Refining a nanobody against flagellar assembly protein H

The target is flagellar assembly protein H from Pelotomaculum sp. PtaU1.Bin035, possibly a single domain of it: MIEKAKRDEVSALAGARAEGKAEGKAEGRAEGKAEGRQEAICMYLRARFGDASQGLQQQIGEISKLEALDKIINKIYTANSLEEARAVIDGATK

The starting binder is a nanobody of 113 residues: QVQLQESGGGLVQPGGSLRLSCAASGTTIKSFLMGWYRQAPGKERELVASIFIDGWAYYAESVEGRFTISRDNVKNTLYLQMNSLKPEDTAMYYCRDGPKESWGQGTQVTVSS

Computed backbone of the complex, before any changes:
């Protein structure tokens, strides 16, 4: 009984997070704009470098400043190694 | 190294449309990521749109809803359909294979009233 209620609550919270994310984008809030950029960067990192880029993907998820994310996205597609990708990300957050 | 040739630019009035083409030799269309960049005078080159091998596309906020990136694997060609063009879209447009470091010569898009 209690275990089922907790699972239902977790499912409801996951749905609320997805709904809140969609609302943020619809309203043009900075969070929604940052999430789109983060996903584009992380998709590149996953496709190019696989699991070795997991730390960088986590780092990207912590960056909310649109200016920093824009600097990264403009350069990250030119990174040909994990070390170059790290330099691009670190350079954008200094 | 892939060789890329952009075409389709030109002079259009605000509200007009253009379709840019990027012809690739080698295997560029099979690359996991391709994109269009643009550079206006006095500005840094910026990413306009990108498309992954699975078809997922990213668009810069300034062009979302107006531009569409696509690829044709049979013709080995990347496209950028640009609708509702604004003077702010005036720039030299470049296509790029995301992992490669080379750029084509670009194609000029000029939107003026």
């Amino acid at each position: 009984m209690i275990e089922k209620a907790k699972r239902d609550e977790v499912s409801a919270l996951a749905g609320a997070r997805a709904e809140g994310k969609a609302e943020g984008k619809a309203e043009g809030r900075a969070e929604g704009k940052a999430e789109g950029r983060q996903e584009a960067i992380c998709m590149y990192l996953r496709a190019r470098f696989g699991d070795a880029s997991q730390g960088l993907q986590q780092q990207i998820g912590e960056i909310s400043k649109l200016e920093a994310l824009d600097k990264i996205i403009n350069k990250i597609y030119t990174a040909n190694s994990l070390e170059e990708a790290r330099a691009v990300i670190d350079g954008a957050t200094k | 190294q892939v060789q890329l040739q952009e075409s389709g630019g030109g002079l259009v009035q605000p509200g007009g449309s253009l379709r840019l083409s990027c012809a690739a030799s080698g295997t560029t269309i099979k690359s996991f990521l391709m994109g269009w960049y643009r550079q206006a005078p006095g500005k840094e080159r910026e990413l306009v749109a990108s498309i992954f091998i699975d078809g997922w596309a990213y668009y810069a906020e300034s062009v979302e809803g107006r531009f569409t990136i696509s690829r044709d694997n049979v013709k080995n060609t990347l496209y950028l359909q640009m609708n509702s063009l604004k003077p702010e879209d005036t720039a030299m447009y470049y296509c790029r294979d995301g992992p490669k470091e080379s750029w084509g010569q670009g194609t000029q898009v000029t939107v003026s009233s």

The site is mostly helical, spanning target residues Lys33 to Arg48 and Asp70 to Thr78, with Asn80 in a loop. It mixes hydrophobic side chains with charged and polar ones. Numbering is sequential along each chain, without an antibody scheme. All structures and binding outcomes here are computed predictions, not measurements. Each mutant is compared with the parent sequence, meaning the best design so far.

1. What does p.Phe52Leu do in CDR2? The binder's Phe52 rests against target Met43. Result: the mutant comes out behind in the prediction. It cannot be placed reliably on the target; perhaps leucine offers methionine less surface than a flat ring does.

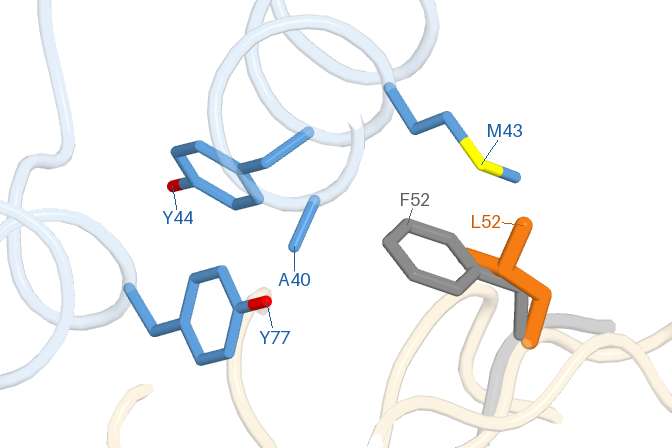
Binder p.Phe52Leu near target Met43 and Tyr44, with the old side chain gray, the new one orange and target residues blue. Here and below, any dashes link polar atoms that lie close in one sampled model; some don't hold up in repeat predictions, and the text doesn't count them.

2. How do p.Trp56Leu and p.Arg96Leu fare together? Trp56 in CDR2 covers target Ala40 and Met43, while Arg96 in CDR3 meets target Thr78. Result: predicted affinity decreases. The binding geometry is uncertain. Losing the broad indole ring may matter, but neither substitution is isolated.

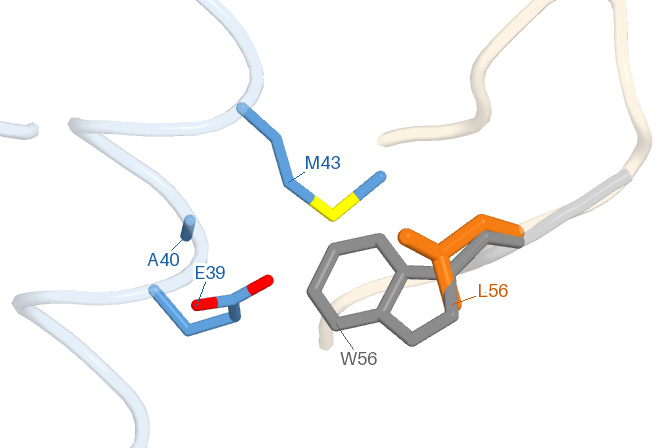
Binder p.Trp56Leu beside target Glu39, Ala40 and Met43.

3. What follows from combining p.Phe32Trp, p.Leu33Lys, p.Phe52Gly and p.Pro99Phe? In CDR1, Phe32 contacts target Tyr44, Ala47 and Arg48, and Leu33 contacts target Tyr44 and Tyr77. Phe52 meets target Met43, and Pro99 in CDR3 grazes target Arg48, Tyr77 and Asn80. Result: the calculation disfavors the set. No dependable arrangement emerges. Removing a ring and putting charge among aromatic residues are both plausible costs.

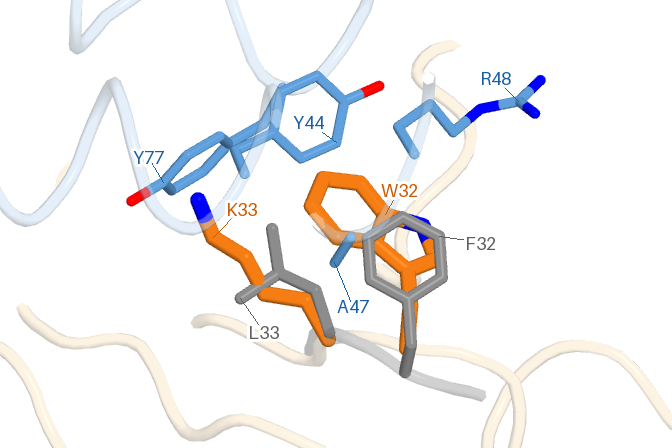
Binder p.Phe32Trp and p.Leu33Lys with target Tyr44, Ala47, Arg48 and Tyr77.

4. What about the polar pair p.Leu33Gln and p.Trp56Arg? Leu33 lies against target Tyr44 and Tyr77, and Trp56 against target Ala40 and Met43. Result: this mutant underperforms in silico. Its placement is unresolved. Both patches probably prefer hydrophobic partners, though either substitution could be responsible.

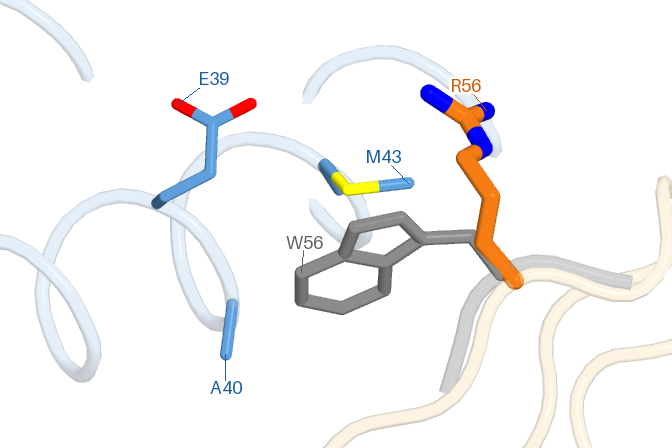
Binder p.Trp56Arg near target Glu39, Ala40 and Met43.

5. How does p.Ser50Ile affect CDR2? The small Ser50 only brushes target Tyr77. Result: predicted affinity increases, and the mutant becomes the parent sequence. Ile50 now presses against that tyrosine, while the binder's framework Leu47 loses contact with it. The larger hydrophobic side chain may cover the ring better in this setting.

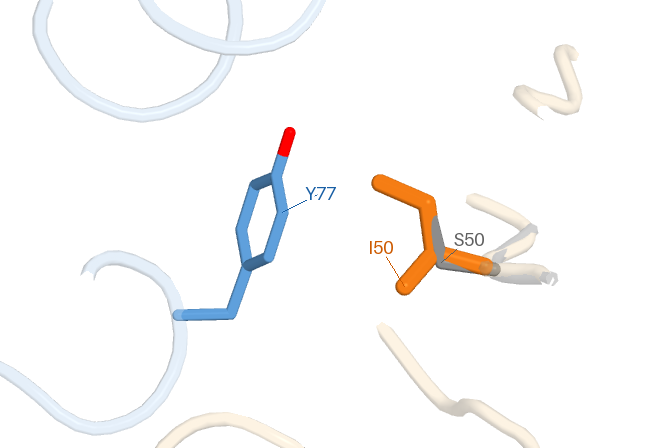
Binder p.Ser50Ile beside target Tyr77.

6. What happens with p.Phe32Arg and p.Arg96His? Phe32 sits against target Tyr44, Ala47 and Arg48, and Arg96 against target Thr78. Result: the pair comes out far behind in the prediction. There is no trustworthy pose. Arginine at 32 would trade ring packing for possible repulsion from target Arg48, but the histidine's share is unknown.

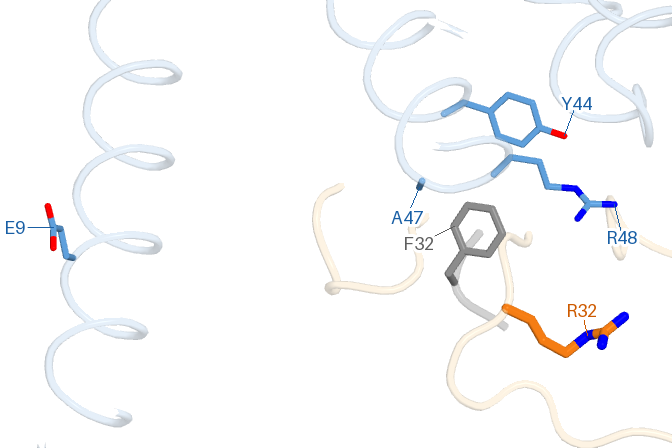
Binder p.Phe32Arg with target Tyr44, Ala47 and Arg48.

7. What does a methyl group do in CDR3, through p.Gly98Ala? Gly98 lightly touches target Tyr77 and Thr78. Result: the substitution is predicted to be harmful. Ala98 grazes target Tyr44 and Tyr77. Binder Arg96 gains a hydrogen bond to the target's Tyr77 backbone, Glu101 a salt bridge to target Arg48, and Trp103 contact with target Thr78, while Glu61 stops packing against target Lys33. These mostly added contacts do not explain the decline.

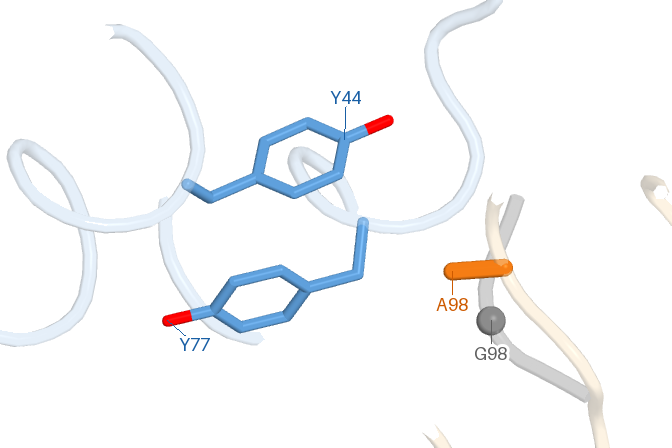
Binder p.Gly98Ala near target Tyr44 and Tyr77.

8. How does p.Leu33Trp fare in CDR1? In this parent sequence, Leu33 leans on target Tyr77. Result: predicted affinity decreases sharply. The model finds no convincing complex, so contacts offer no explanation. The larger ring may fit poorly among its present neighbors.

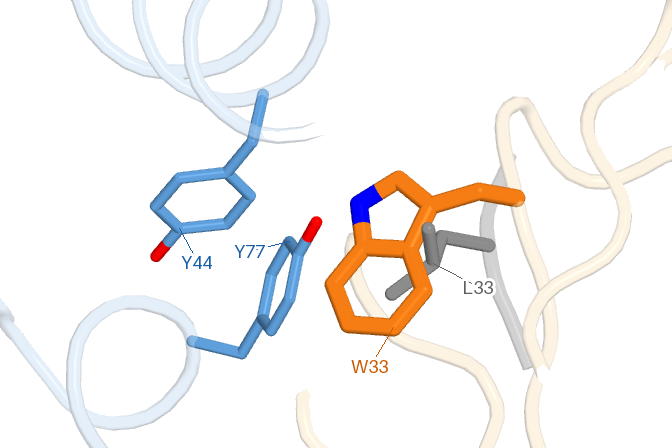
Binder p.Leu33Trp with target Tyr44 and Tyr77.

9. What does the charge reversal p.Asp54Lys do? Asp54 in CDR2 touches target Leu13 and forms a salt bridge with target Arg17, outside the main site. Result: the calculation strongly disfavors it. The pose becomes uncertain, possibly because lysine would repel that arginine.

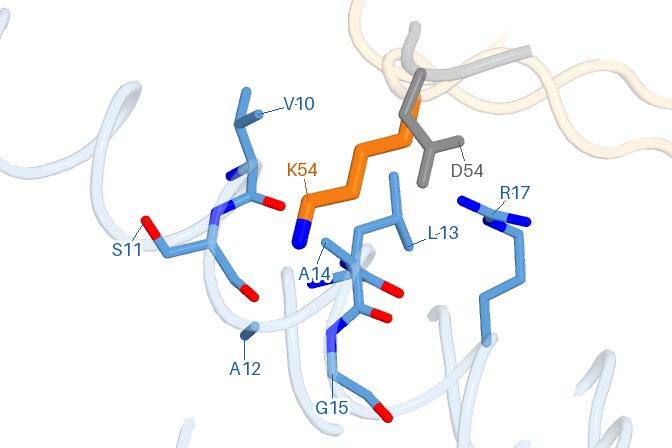
Binder p.Asp54Lys near target Leu13 and Arg17.

10. And p.Asp54Val with p.Pro99Ala? Asp54 meets target Leu13 and Arg17, while Pro99 has a backbone hydrogen bond with target Asn80. Result: the mutant underperforms badly in silico. It has no reliable placement. Losing the negative charge or loosening CDR3 could each contribute.

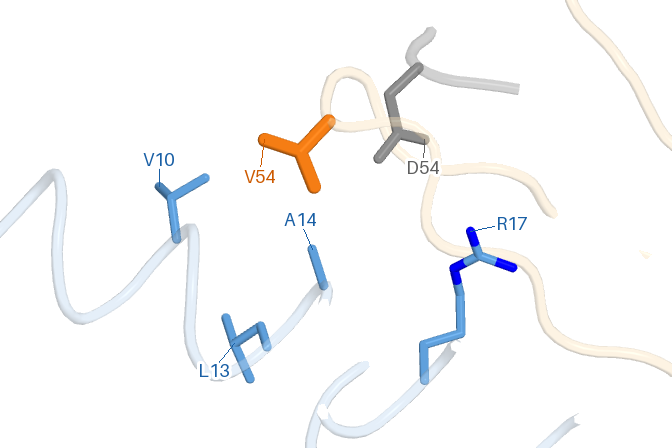
Binder p.Asp54Val with target Val10, Leu13, Ala14 and Arg17.

11. What comes of p.Ile53Tyr and p.Tyr58Leu in CDR2? Ile53 skims target Val10, and Tyr58 lies across target Arg37, Ala40 and Ile73. Result: together they are predicted to be very harmful. The binding mode is unclear. Leucine may not span both helices as tyrosine does, though added bulk at 53 could also interfere.

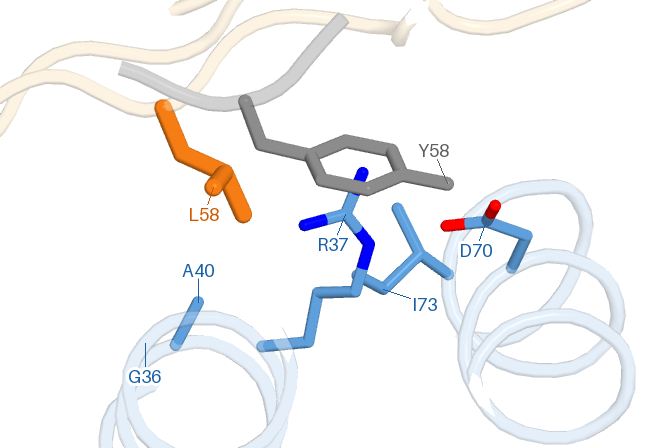
Binder p.Tyr58Leu near target Arg37, Ala40 and Ile73.

12. How do p.Asp54Glu and p.Arg96Leu combine? Asp54 contacts target Leu13 and Arg17, and Arg96 contacts target Thr78. Result: the mutant outperforms the parent sequence in silico and replaces it. Glu54 merely grazes target Met43, so the Arg17 salt bridge appears dispensable. Leu96 settles against target Tyr77, and framework Tyr37 and Trp103 reach target Asn74 and Thr78, respectively. Better hydrophobic packing is a plausible reason, but credit cannot be divided, and Leu96 was also in the disfavored mutant 2.

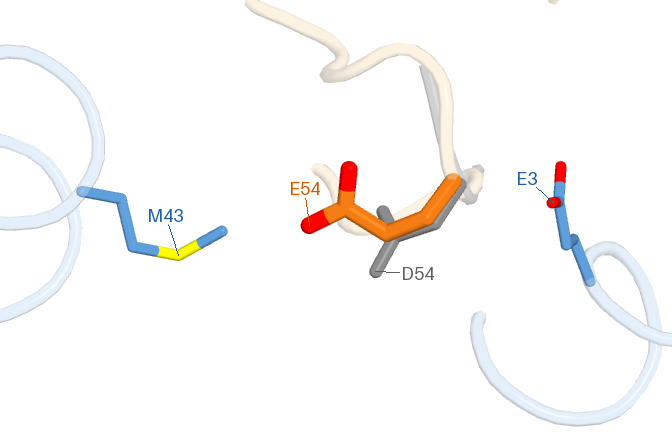
Binder p.Asp54Glu with target Glu3 and Met43.

13. What is the effect of p.Phe32Leu with p.Glu54Ala? Phe32 touches target Tyr44, Ala47 and Arg48, whereas Glu54 only brushes target Met43. Result: the pair comes out behind in the prediction. Leu32 keeps target Tyr44 and Ala47 but misses Arg48, and Ala54 makes no lasting contact. Either the shorter reach or the lost charge might account for it.

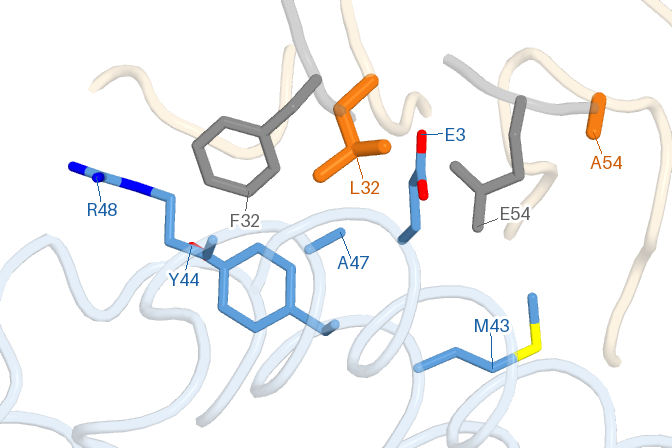
Binder p.Phe32Leu and p.Glu54Ala with target Met43, Tyr44, Ala47 and Arg48.

14. What happens when p.Leu33Trp, p.Ile50Ser, p.Ala57Ser and p.Gly98Ala arrive together? Leu33 and Ile50 both lean on target Tyr77, Gly98 grazes it, and Ala57 in CDR2 has no persistent contact. Result: predicted affinity increases greatly, and all four substitutions enter the parent sequence. Trp33 and Ala98 each pack against target Tyr44 and Tyr77, and Ala98 makes a backbone hydrogen bond with target Arg48. Binder Glu101 forms a salt bridge with that arginine, and binder Tyr37 hydrogen-bonds to the target's Asn74 backbone. Neither serine holds a contact. Trp33 and Ala98 were each disfavored alone in an earlier parent sequence, so context seems decisive. Shrinking residue 50 may make room for tryptophan, though no mutant isolates this.

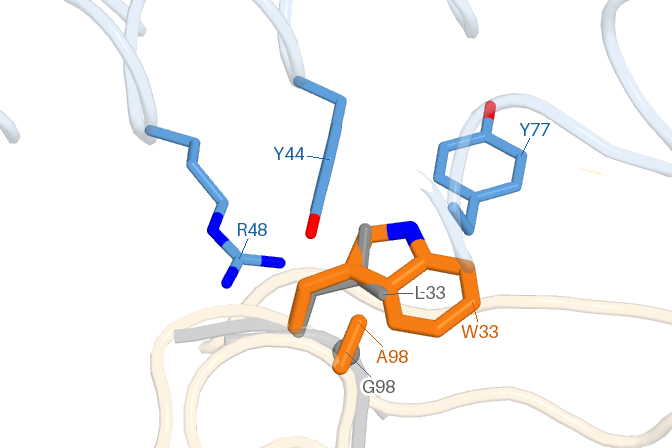
Binder p.Leu33Trp and p.Gly98Ala with target Tyr44, Arg48 and Tyr77.

15. How do p.Phe32Met and p.Phe52Met compare with the rings they replace? Phe32 contacts target Tyr44, Ala47 and Arg48; Phe52 contacts target Met43 and Tyr44. Result: the calculation heavily disfavors the pair. Met32 keeps the same partners, but Met52 retains only Met43. In CDR3, Leu96 leaves target Tyr77, and Ala98 and Glu101 lose their polar links to target Arg48. Flexible chains may brace the interface less well than rigid rings.

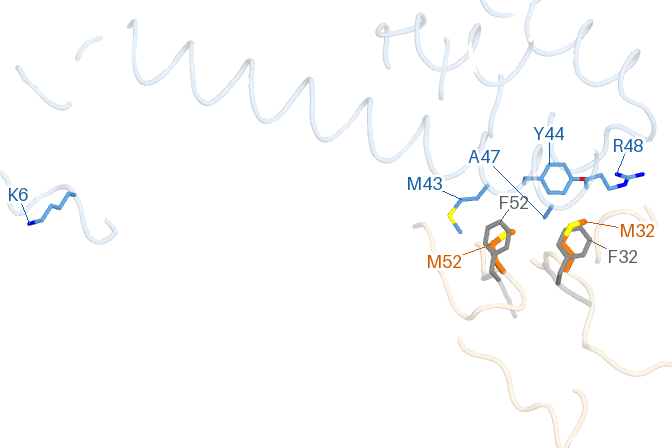
Binder p.Phe32Met and p.Phe52Met near target Met43, Tyr44, Ala47 and Arg48.

16. What do p.Trp33Gln and p.Glu101Asp do? Trp33 lies against target Tyr44 and Tyr77, while Glu101 in CDR3 pairs with target Arg48 and touches target Asn80. Result: this mutant falls far behind in the prediction. Its pose is unreliable. Lost aromatic packing and a shorter acidic side chain are both possible causes.

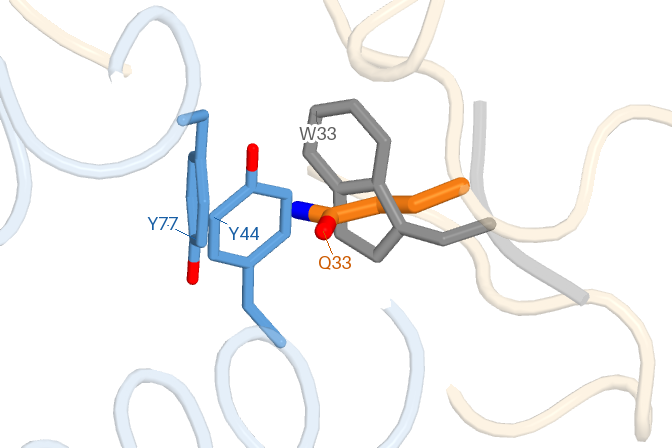
Binder p.Trp33Gln beside target Tyr44 and Tyr77.

17. What changes with p.Ala98Pro? Ala98 contacts target Tyr44 and Tyr77 and has a backbone hydrogen bond with target Arg48. Result: predicted affinity drops steeply. Pro98 keeps both tyrosines, binder Tyr37 gains a hydrogen bond to the target's Ile73 backbone, and binder Tyr58 reaches target Gly36. However, both the backbone bond and binder Glu101's salt bridge to target Arg48 disappear. Proline restricts the backbone, which probably reshapes CDR3.

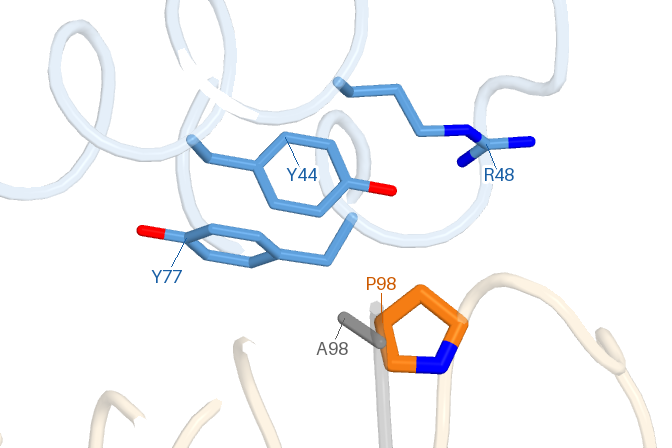
Binder p.Ala98Pro with target Tyr44, Arg48 and Tyr77.

18. How does the interface respond to p.Glu54Asp and p.Glu101Asp? Glu54 has no stable partner, while Glu101 engages target Arg48 and Asn80. Result: the mutant underperforms by a wide margin in silico. Asp54 skims target Val10 and Ala14, and Asp101 only grazes target Asn80, without the salt bridge. Aspartate at 101 is probably too short, although that substitution is never tested alone.

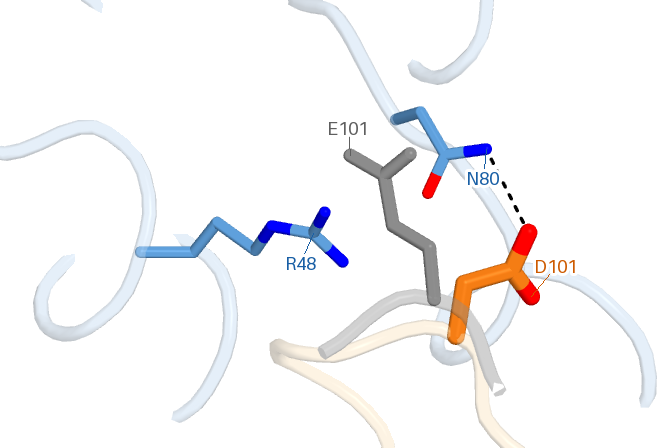
Binder p.Glu101Asp near target Arg48 and Asn80.

The best design overall is mutant 14, which comes out far ahead of the start in the prediction, with a confidently modelled interface. It carries p.Leu33Trp, p.Asp54Glu, p.Ala57Ser, p.Arg96Leu and p.Gly98Ala, with residue 50 back to serine.

Its sequence is: QVQLQESGGGLVQPGGSLRLSCAASGTTIKSFWMGWYRQAPGKERELVASIFIEGWSYYAESVEGRFTISRDNVKNTLYLQMNSLKPEDTAMYYCLDAPKESWGQGTQVTVSS

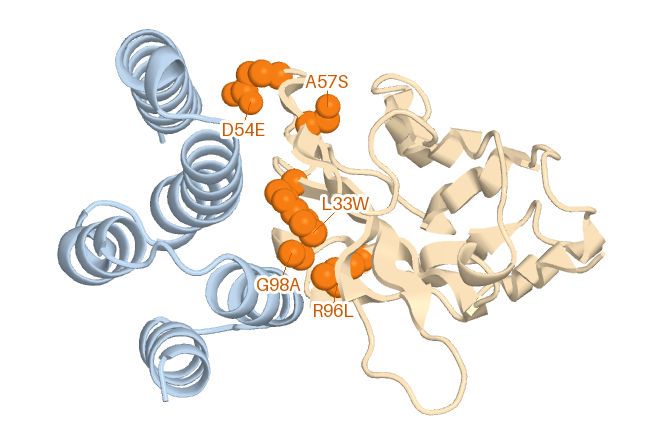
The final complex, with the target pale blue, the binder pale orange and side chains that differ from the start as orange spheres.

What does this target want from a binder? The predictions favor aromatic cover along its helices: binder Phe32 against target Tyr44, Ala47 and Arg48, Trp33 against target Tyr44 and Tyr77, Phe52 and Trp56 around target Met43, and Tyr58 across target Ala40 and Ile73. Binder Leu47, Leu96 and the small Ala98 add packing around target Tyr77, and Trp103 covers target Thr78.

Polar contacts complete the modelled interface. Binder Glu101 and the Ala98 backbone hold target Arg48, Glu61 pairs with target Lys33 and Arg37, and Tyr37 and Leu47 hydrogen-bond with target Asn74.

The calculations argue against proline at binder position 98 and lysine at 54. Mostly from combined substitutions, they also discourage replacing the aromatic rings with smaller, flexible or charged side chains, or shortening Glu101. Finally, they favor choosing binder positions 33, 50 and 98 together, since Trp33 and Ala98 are favored only in combination, alongside Ser50 and the other changes.